Minibinder recognition of a putative Alphaportoglobovirus methyltransferase

The target was a putative methyltransferase from Alphaportoglobovirus, and the sequence used may represent a single domain of it.

Target sequence: MSLDYFNMLGKPKKSIADYFIDKGCNYWDEQDKAYGILDFNGKTVLVVGGDCGTTILYALMRGAKYVIAYEKDERLRMLWLEVCRDFNICGKAIMRGEWKGELDSADILIMDCEGCEELLKAKPNYEFCIALHKWAKVDELKSALGPNVVHTYTTPDNLFKKELTKKS

The binder was a 75-residue miniprotein with three helices.

Starting binder sequence: MPRPFTDEDREEQQKAAAIFQALFDLLDRPDLPESVRRILRRAIRAVFKYMMKLAFGDLSDEDLDDYFDRFRRRR

Predicted complex (target, then binder):
Amino acid sequence: MSLDYFNMLGKPKKSIADYFIDKGCNYWDEQDKAYGILDFNGKTVLVVGGDCGTTILYALMRGAKYVIAYEKDERLRMLWLEVCRDFNICGKAIMRGEWKGELDSADILIMDCEGCEELLKAKPNYEFCIALHKWAKVDELKSALGPNVVHTYTTPDNLFKKELTKKS
Amino acid sequence: MPRPFTDEDREEQQKAAAIFQALFDLLDRPDLPESVRRILRRAIRAVFKYMMKLAFGDLSDEDLDDYFDRFRRRR
């Protein structure tokens, strides 16, 4: 991927990973591992657990049309405002506050939050990838998501899986 | 209670964000008179506050000014 470098007027060139490390928001390196299987091209993406915008930037660089993200941590939301300016993407995404179950119009749901998964009240009719934190309630969530789960991602240093559900 | 983000909200956010970026691009020019810089800063504050209303719903004008002041200091 030739999108590993960022160059802004008056700033030294650095890798995207190093950019986010300097922001105190070190989530860039996992984005392709977790979400590389998704087809973002031309799609609207809903992100629950938007951090400082690493997933937003990743989705946009993979061709997403627009990203709606939710992040409860104000520090991370303020960092997003710097990120979107630095990458000139403020018109391609919005970072909202704490997600309360809003099923915004989107093609893909990426959910990477601790405990908010239980706010899914119905099977949304779009493709999604869910990071399942801790193993409690995994079976309940899989039952709610139904047979459209496409992808599971589990890291060695986390006790969760990421699940993808295709639209049928 | 937050409401879903609609296509109309997205269109408004995209317009506001485009203006926001353009104003910062202008403010970053090295040769601007201070009077022009002052006008640009006022415009940026107004657009920022509108963008925050789109993101978070109704906030007091005091809360929106506080958000902008914290954003500006981080720059």

The site on the target had a helical part, including E74, R77, M78, L81, E82 and R85, and a strand part, including T44, Y66, I68 and A93 to R96. Loops carrying N88, C90, G91, G97 and K100 to S105 bordered them. The binder's N-terminal loop and the start of helix 1 lay against the strands, helix 3 lay along the helical part, and helix 2 reached both.

All structures and binding outcomes described here came from prediction, not measurement. Each candidate carried one or more replacements in the binder and was compared with the parent sequence, meaning the best design up to that point.

1. R10→K + R70→P + R74→K was predicted to weaken binding greatly. In the parent, binder R10 rested on target Y66, while R70 and R74 in helix 3 formed salt bridges with target E74 and E82. The candidate could not be placed reliably on the target. Both lysines preserved charge, whereas proline removed it and tends to disrupt a helix, making it a plausible but unproven culprit.

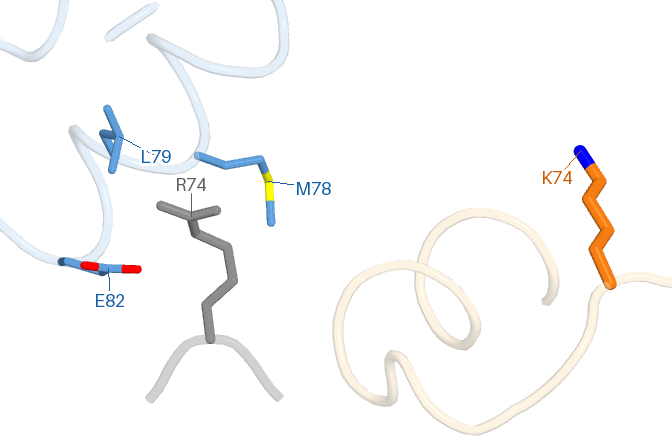
Binder R74→K, superposed on the parent's pose, near target M78, L79 and E82, with the old side chain gray, the new one orange and target residues blue. In every panel, a dashed line is a polar contact in that particular model; the text goes by what most predictions agree on, which may be fewer bonds.

2. With P2→Y + F5→A + Q14→R, computed binding went down sharply. Binder P2 had touched target E102, and binder Q14 had hydrogen bonded to the backbone of target G91. The binder's F5 ring had nestled among target Y66, I68, I94 and R96, a space alanine is too small to fill. No dependable pose emerged, and the three effects could not be separated.

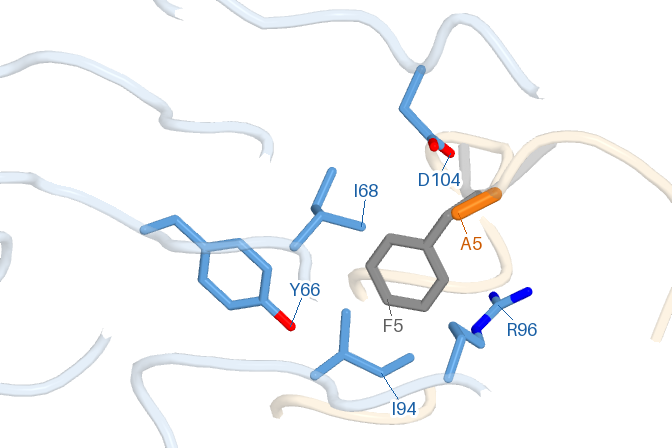
Binder F5→A with target Y66, I68, I94, R96 and D104.

3. The predicted effect of F5→Y + Y67→E + F71→Q was strongly negative. All three positions became more polar: binder F5 by the target's strands, Y67, which had hydrogen bonded to target R77 and leaned on M78, and F71, which had covered target L81. The binding mode became uncertain, perhaps because these groups were less suited to burial against nonpolar surface.

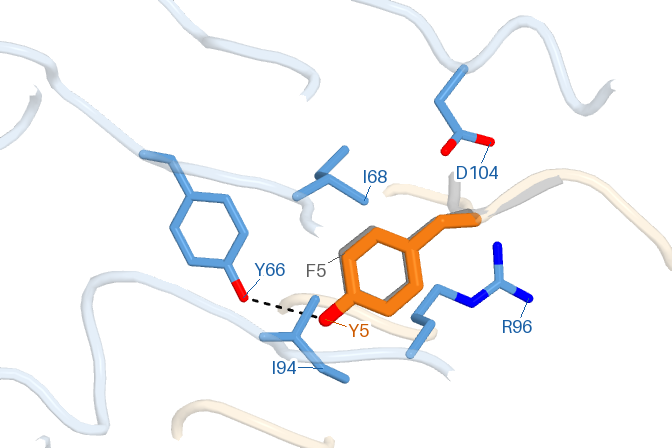
Binder F5→Y with target Y66, I68, I94, R96 and D104.

4. F20→N + F71→I + R74→Q was expected to be a weaker binder. Binder F20 had lain against target R85 and C90, and F71 against target L81, but neither smaller successor kept a steady contact. Binder Q74 only grazed the target, without the salt bridge to E82, and binder D63 came near the like charge of target E74. Lost aromatic packing and poorer charge pairing may both have contributed.

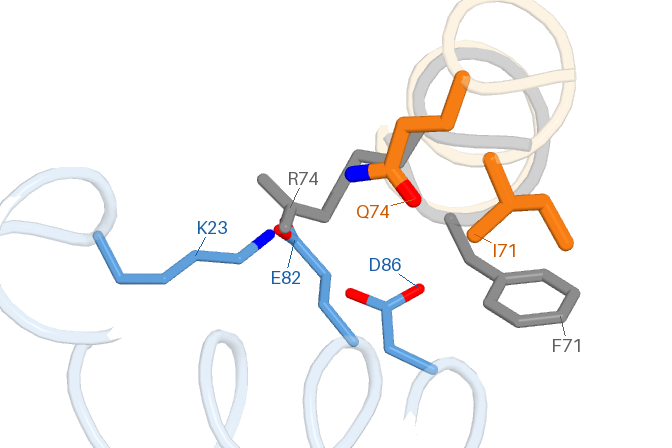
Binder R74→Q and F71→I, with the parent superposed on the new pose, near target K23, E82 and D86.

5. F24→Y + F71→K + R75→L was predicted to weaken binding. Binder Y24 added a hydrogen bond to target R85, and binder K71 formed a salt bridge with target E82. Binder L75 relieved a repulsion with target R85 but found no lasting contact. The polar gains were evidently insufficient, possibly because position 71 no longer covered target L81.

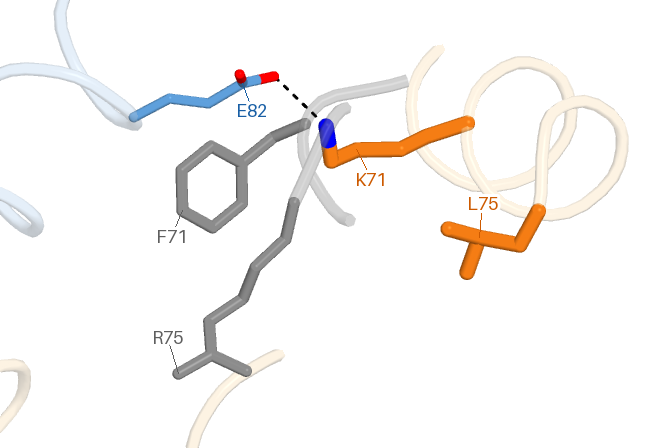
Binder F71→K and R75→L, with the parent superposed on the new pose, near target E82.

6. R3→G + Q13→R + Q14→N was expected to be a much weaker binder. Binder Q13 had hydrogen bonded to target Y66 and the backbones of C90 and A93, while binder R3 and Q14 had bonded to target R96 and G91. No trustworthy complex was obtained. Such bonds depend on reach and direction, which a longer arginine, a shorter asparagine or a floppier glycine could each have upset.

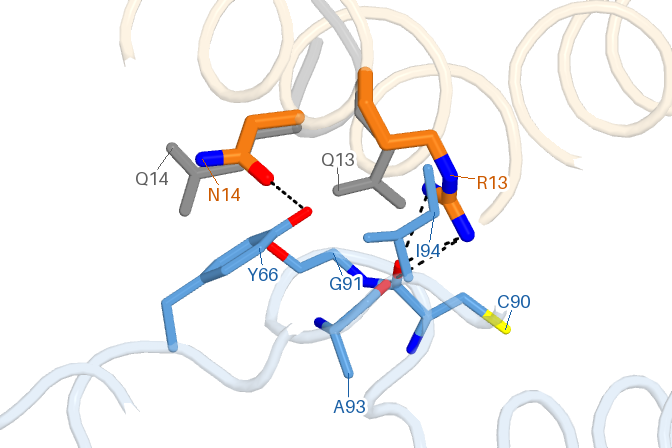
Binder Q13→R and Q14→N with target Y66, C90, G91, A93 and I94.

7. Computed binding went down with R10→A. The alanine, in binder helix 1, still touched target Y66, but the hydrogen bonds from binder R3 to target R96 and from binder Q14 to target G91 disappeared. This suggested that a long side chain at position 10 helped to seat the neighbouring residues.

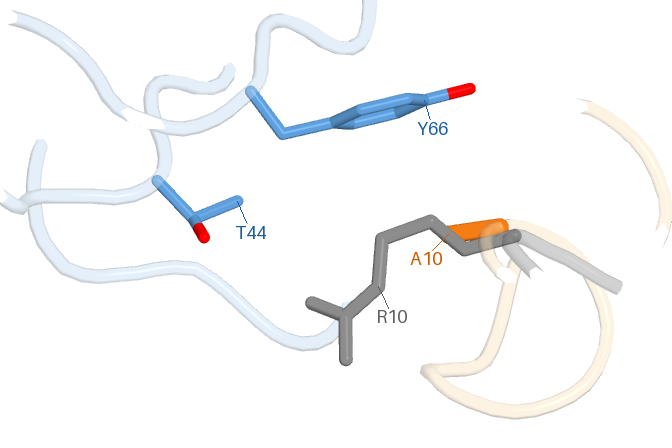
Binder R10→A with target T44 and Y66.

8. F5→D was predicted to weaken binding severely. It left the binder without a well-defined position on the target. A short carboxylate cannot reproduce the ring's packing against target Y66, I68 and I94, is costly to bury, and would lie near target D104. As a lone replacement, it pointed to binder F5 as an anchor.

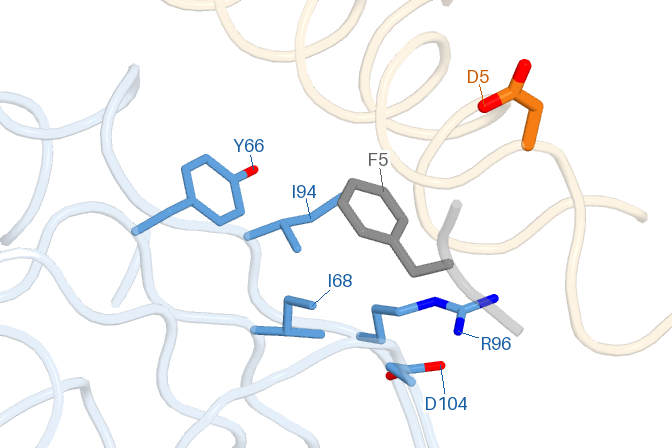
Binder F5→D, superposed on the parent's pose, with target Y66, I68, I94, R96 and D104.

9. For M52→E + A55→L + F56→I, the predicted effect was negative. In binder helix 2, E52 lost the methionine's contact with target L81, and L55 merely brushed target I94 and M95, without the backbone hydrogen bond to R96. Binder I56 kept target R77 but exchanged R96 and G97 for W80 and L81. The whole binder shifted, and helix 3 lost several contacts, suggesting that helix 2 helped to set the orientation.

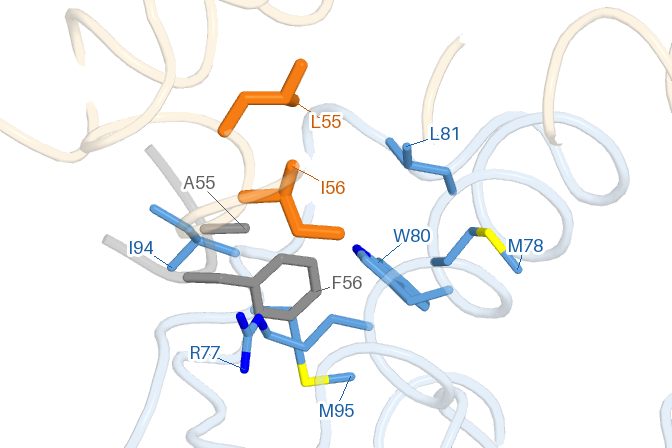
Binder F56→I and A55→L, with the parent superposed on the new pose, near target R77, M78, W80, L81, I94 and M95.

10. F24→S left computed binding about the same. The ring in binder helix 1 had rested on target R85, which serine scarcely reached, and binder Y67 gained a hydrogen bond to target E74. The ring's contact seemed either dispensable or easily compensated.

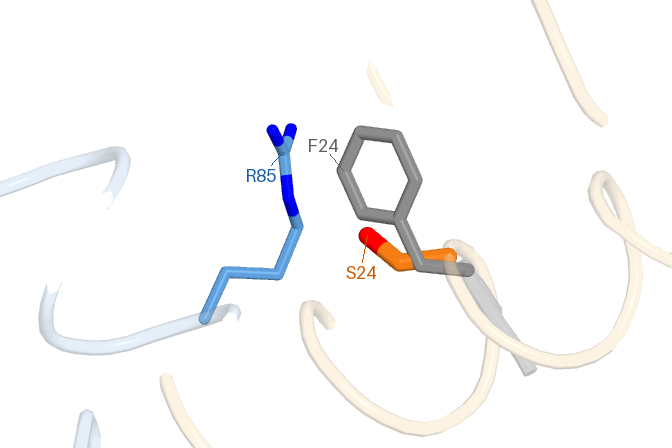
Binder F24→S with target R85.

11. The predicted effect of R10→F was strongly negative. An aromatic partner for target Y66 is chemically reasonable, yet the model found no convincing arrangement for the complex. Together with the alanine result, this suggested that binder position 10 needed length with flexibility, which a broad, rigid ring lacks.

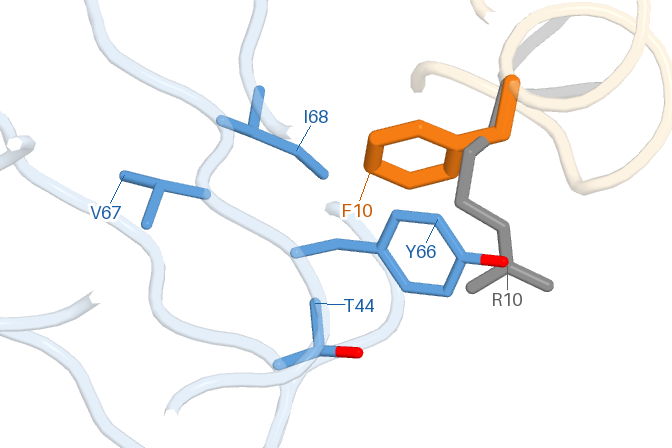
Binder R10→F with target T44, Y66, V67 and I68.

12. With F5→Y + R10→Y + L54→K, computed binding went down steeply. The candidate put tyrosines on both binder positions 5 and 10, beside target Y66, and a positive charge where binder L54 had skimmed target I94 and R96. Its placement was unresolved. The result agreed with a poor fit for rings at position 10, although either other replacement could have contributed.

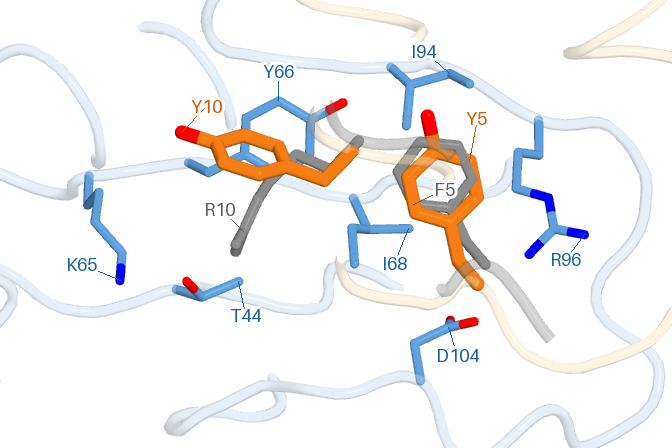
Binder F5→Y and R10→Y with target T44, K65, Y66, I68, I94, R96 and D104.

13. R74→L was expected to bind about as well as the parent. Leucine in binder helix 3 gave up the salt bridge to target E82 but packed against target M78 and E82. The hydrogen bond from binder Y67 to target R77 also vanished. Nonpolar contact apparently could stand in for the ion pair.

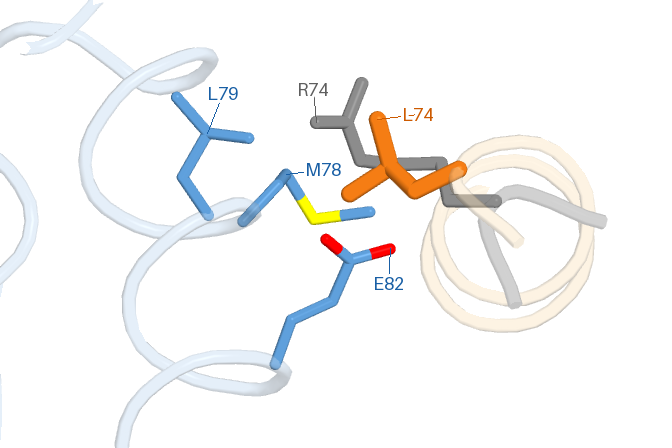
Binder R74→L with target M78, L79 and E82.

14. Y67→M was predicted to strengthen binding. Methionine in binder helix 3 lost the tyrosine's hydrogen bond to target R77 and only lightly touched target M78, while binder Q21 settled against target N88. These contacts did not readily explain the gain, but the tyrosine's bond was evidently not required. The candidate became the parent sequence.

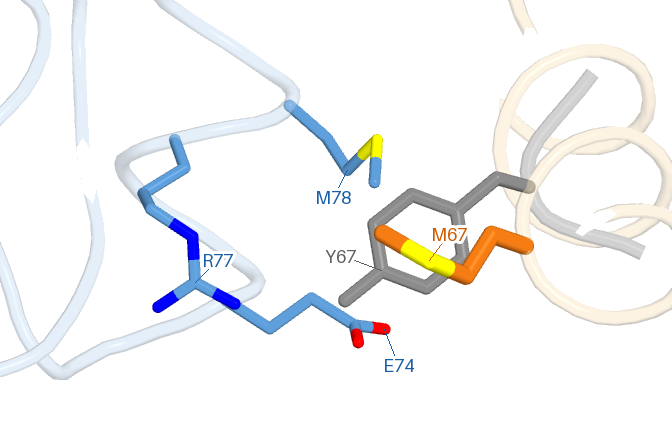
Binder Y67→M with target E74, R77 and M78.

15. Computed binding went up with D7→P + R10→M + A17→G. Binder P7 reached target S105, where aspartate had made no stable contact. Binder M10 spread across target T44, Y66, I68 and S105, whereas arginine had packed only on Y66. Binder G17 retained little of the alanine's contact with target C90, and binder Q14 lost its bond to target G91. A flexible, nonpolar chain at position 10 fitted the earlier pattern, and proline suits the start of a helix, but neither was tested alone. All three replacements were carried forward.

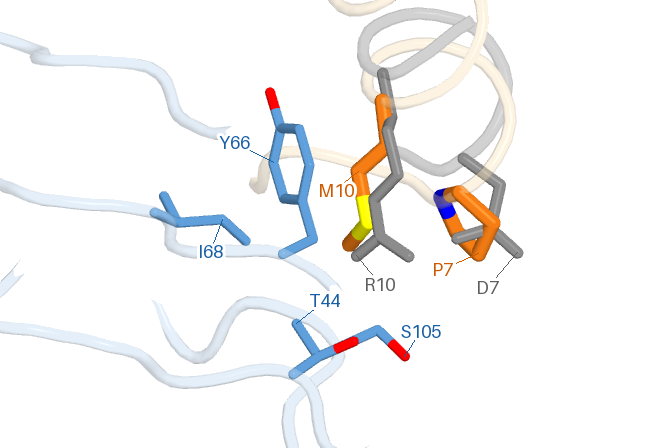
Binder R10→M and D7→P with target T44, Y66, I68 and S105.

16. Q13→H + F56→Y + R75→L was expected to be a stronger binder. Binder H13 kept the hydrogen bond to target Y66 and packed against G91 and I94, though the bonds to the C90 and A93 backbones were lost. Binder Y56 preserved the ring's packing and added hydrogen bonds to target R77 and the M95 backbone. Binder L75 lay against target R85, where arginine had brought like charges together. Any of these could have helped, although R75→L had also been part of candidate 5. All three entered the parent sequence.

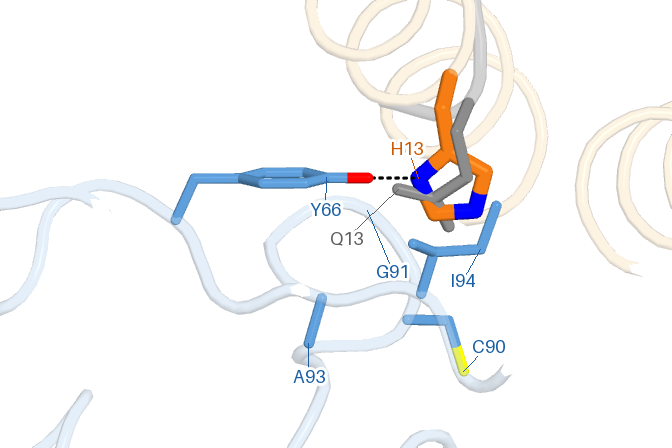
Binder Q13→H with target Y66, C90, G91, A93 and I94.

17. R3→Y + A55→P + F71→W was predicted to weaken binding greatly. Binder Y3 made a backbone hydrogen bond to target R96, and binder W71 kept the packing on target L81 and R85 while bonding to the L81 backbone. Binder P55 touched target I94 and R96 but lacked the alanine's backbone bond to R96. Binder M1 and F5 also lost links to target G101 and S105. These modest changes did not fully explain so large a drop; proline may have strained helix 2.

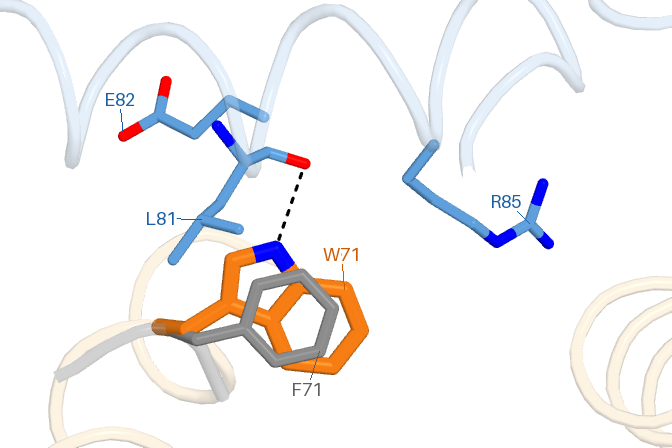
Binder F71→W with target L81, E82 and R85.

18. The predicted effect of F48→A was negative. The ring in binder helix 2 had packed on target L81, which alanine could not reach. Binder M52 also lost target L81, and binder M51 and H13 lost target C90 and G91. F48 therefore appeared both to cover the leucine and to support nearby packing.

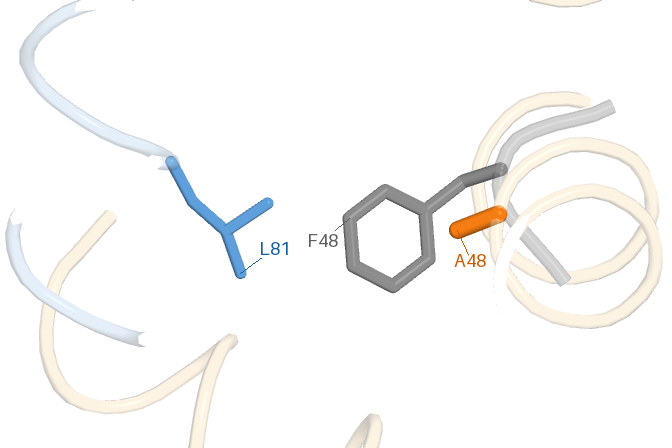
Binder F48→A with target L81.

Candidate 16 was the best design overall, carrying D7→P + R10→M + Q13→H + A17→G + F56→Y + Y67→M + R75→L. It had a confidently modelled interface and was expected to be a far stronger binder than the starting sequence.

Final binder sequence: MPRPFTPEDMEEHQKAGAIFQALFDLLDRPDLPESVRRILRRAIRAVFKYMMKLAYGDLSDEDLDDMFDRFRRRL

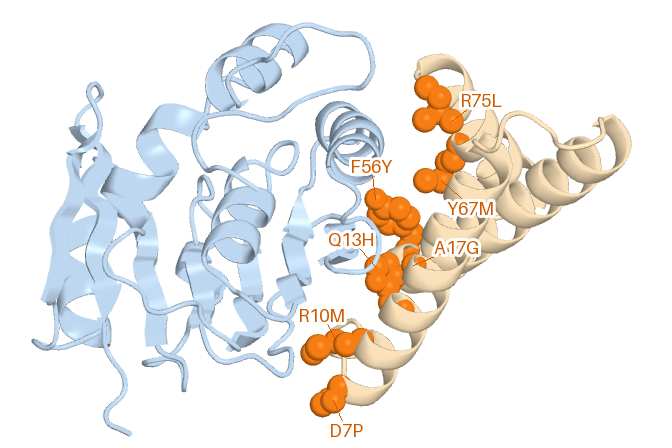
The final complex, with the target pale blue, the binder pale orange and side chains that differ from the start as orange spheres.

The predictions favored a binder that covered two largely nonpolar patches. On the target's Y66, I68 and I94 patch, they favored phenylalanine at binder position 5 and a long, flexible side chain at 10, methionine in the best design. Around target L81, they favored phenylalanine at binder 48, accompanied by M52 and F71, although those two were varied only alongside other replacements.

Between the patches, the favored design offered histidine at binder 13 to bond with target Y66, alanine at 55 close to the backbone of target R96, and tyrosine at 56 to combine packing with bonds to target R77 and M95. It also had proline at binder 7 against target S105 and leucine at 75 against target R85, though none of these was assessed singly. Methionine was preferred to tyrosine at binder 67, while position 24 tolerated serine and position 74 tolerated leucine.

The predictions argued against aspartate at binder 5, alanine or an aromatic ring at 10, and alanine at 48. Less directly, they argued against proline within helices 2 and 3, and against giving up nonpolar cover of target L81 in exchange for polar contacts.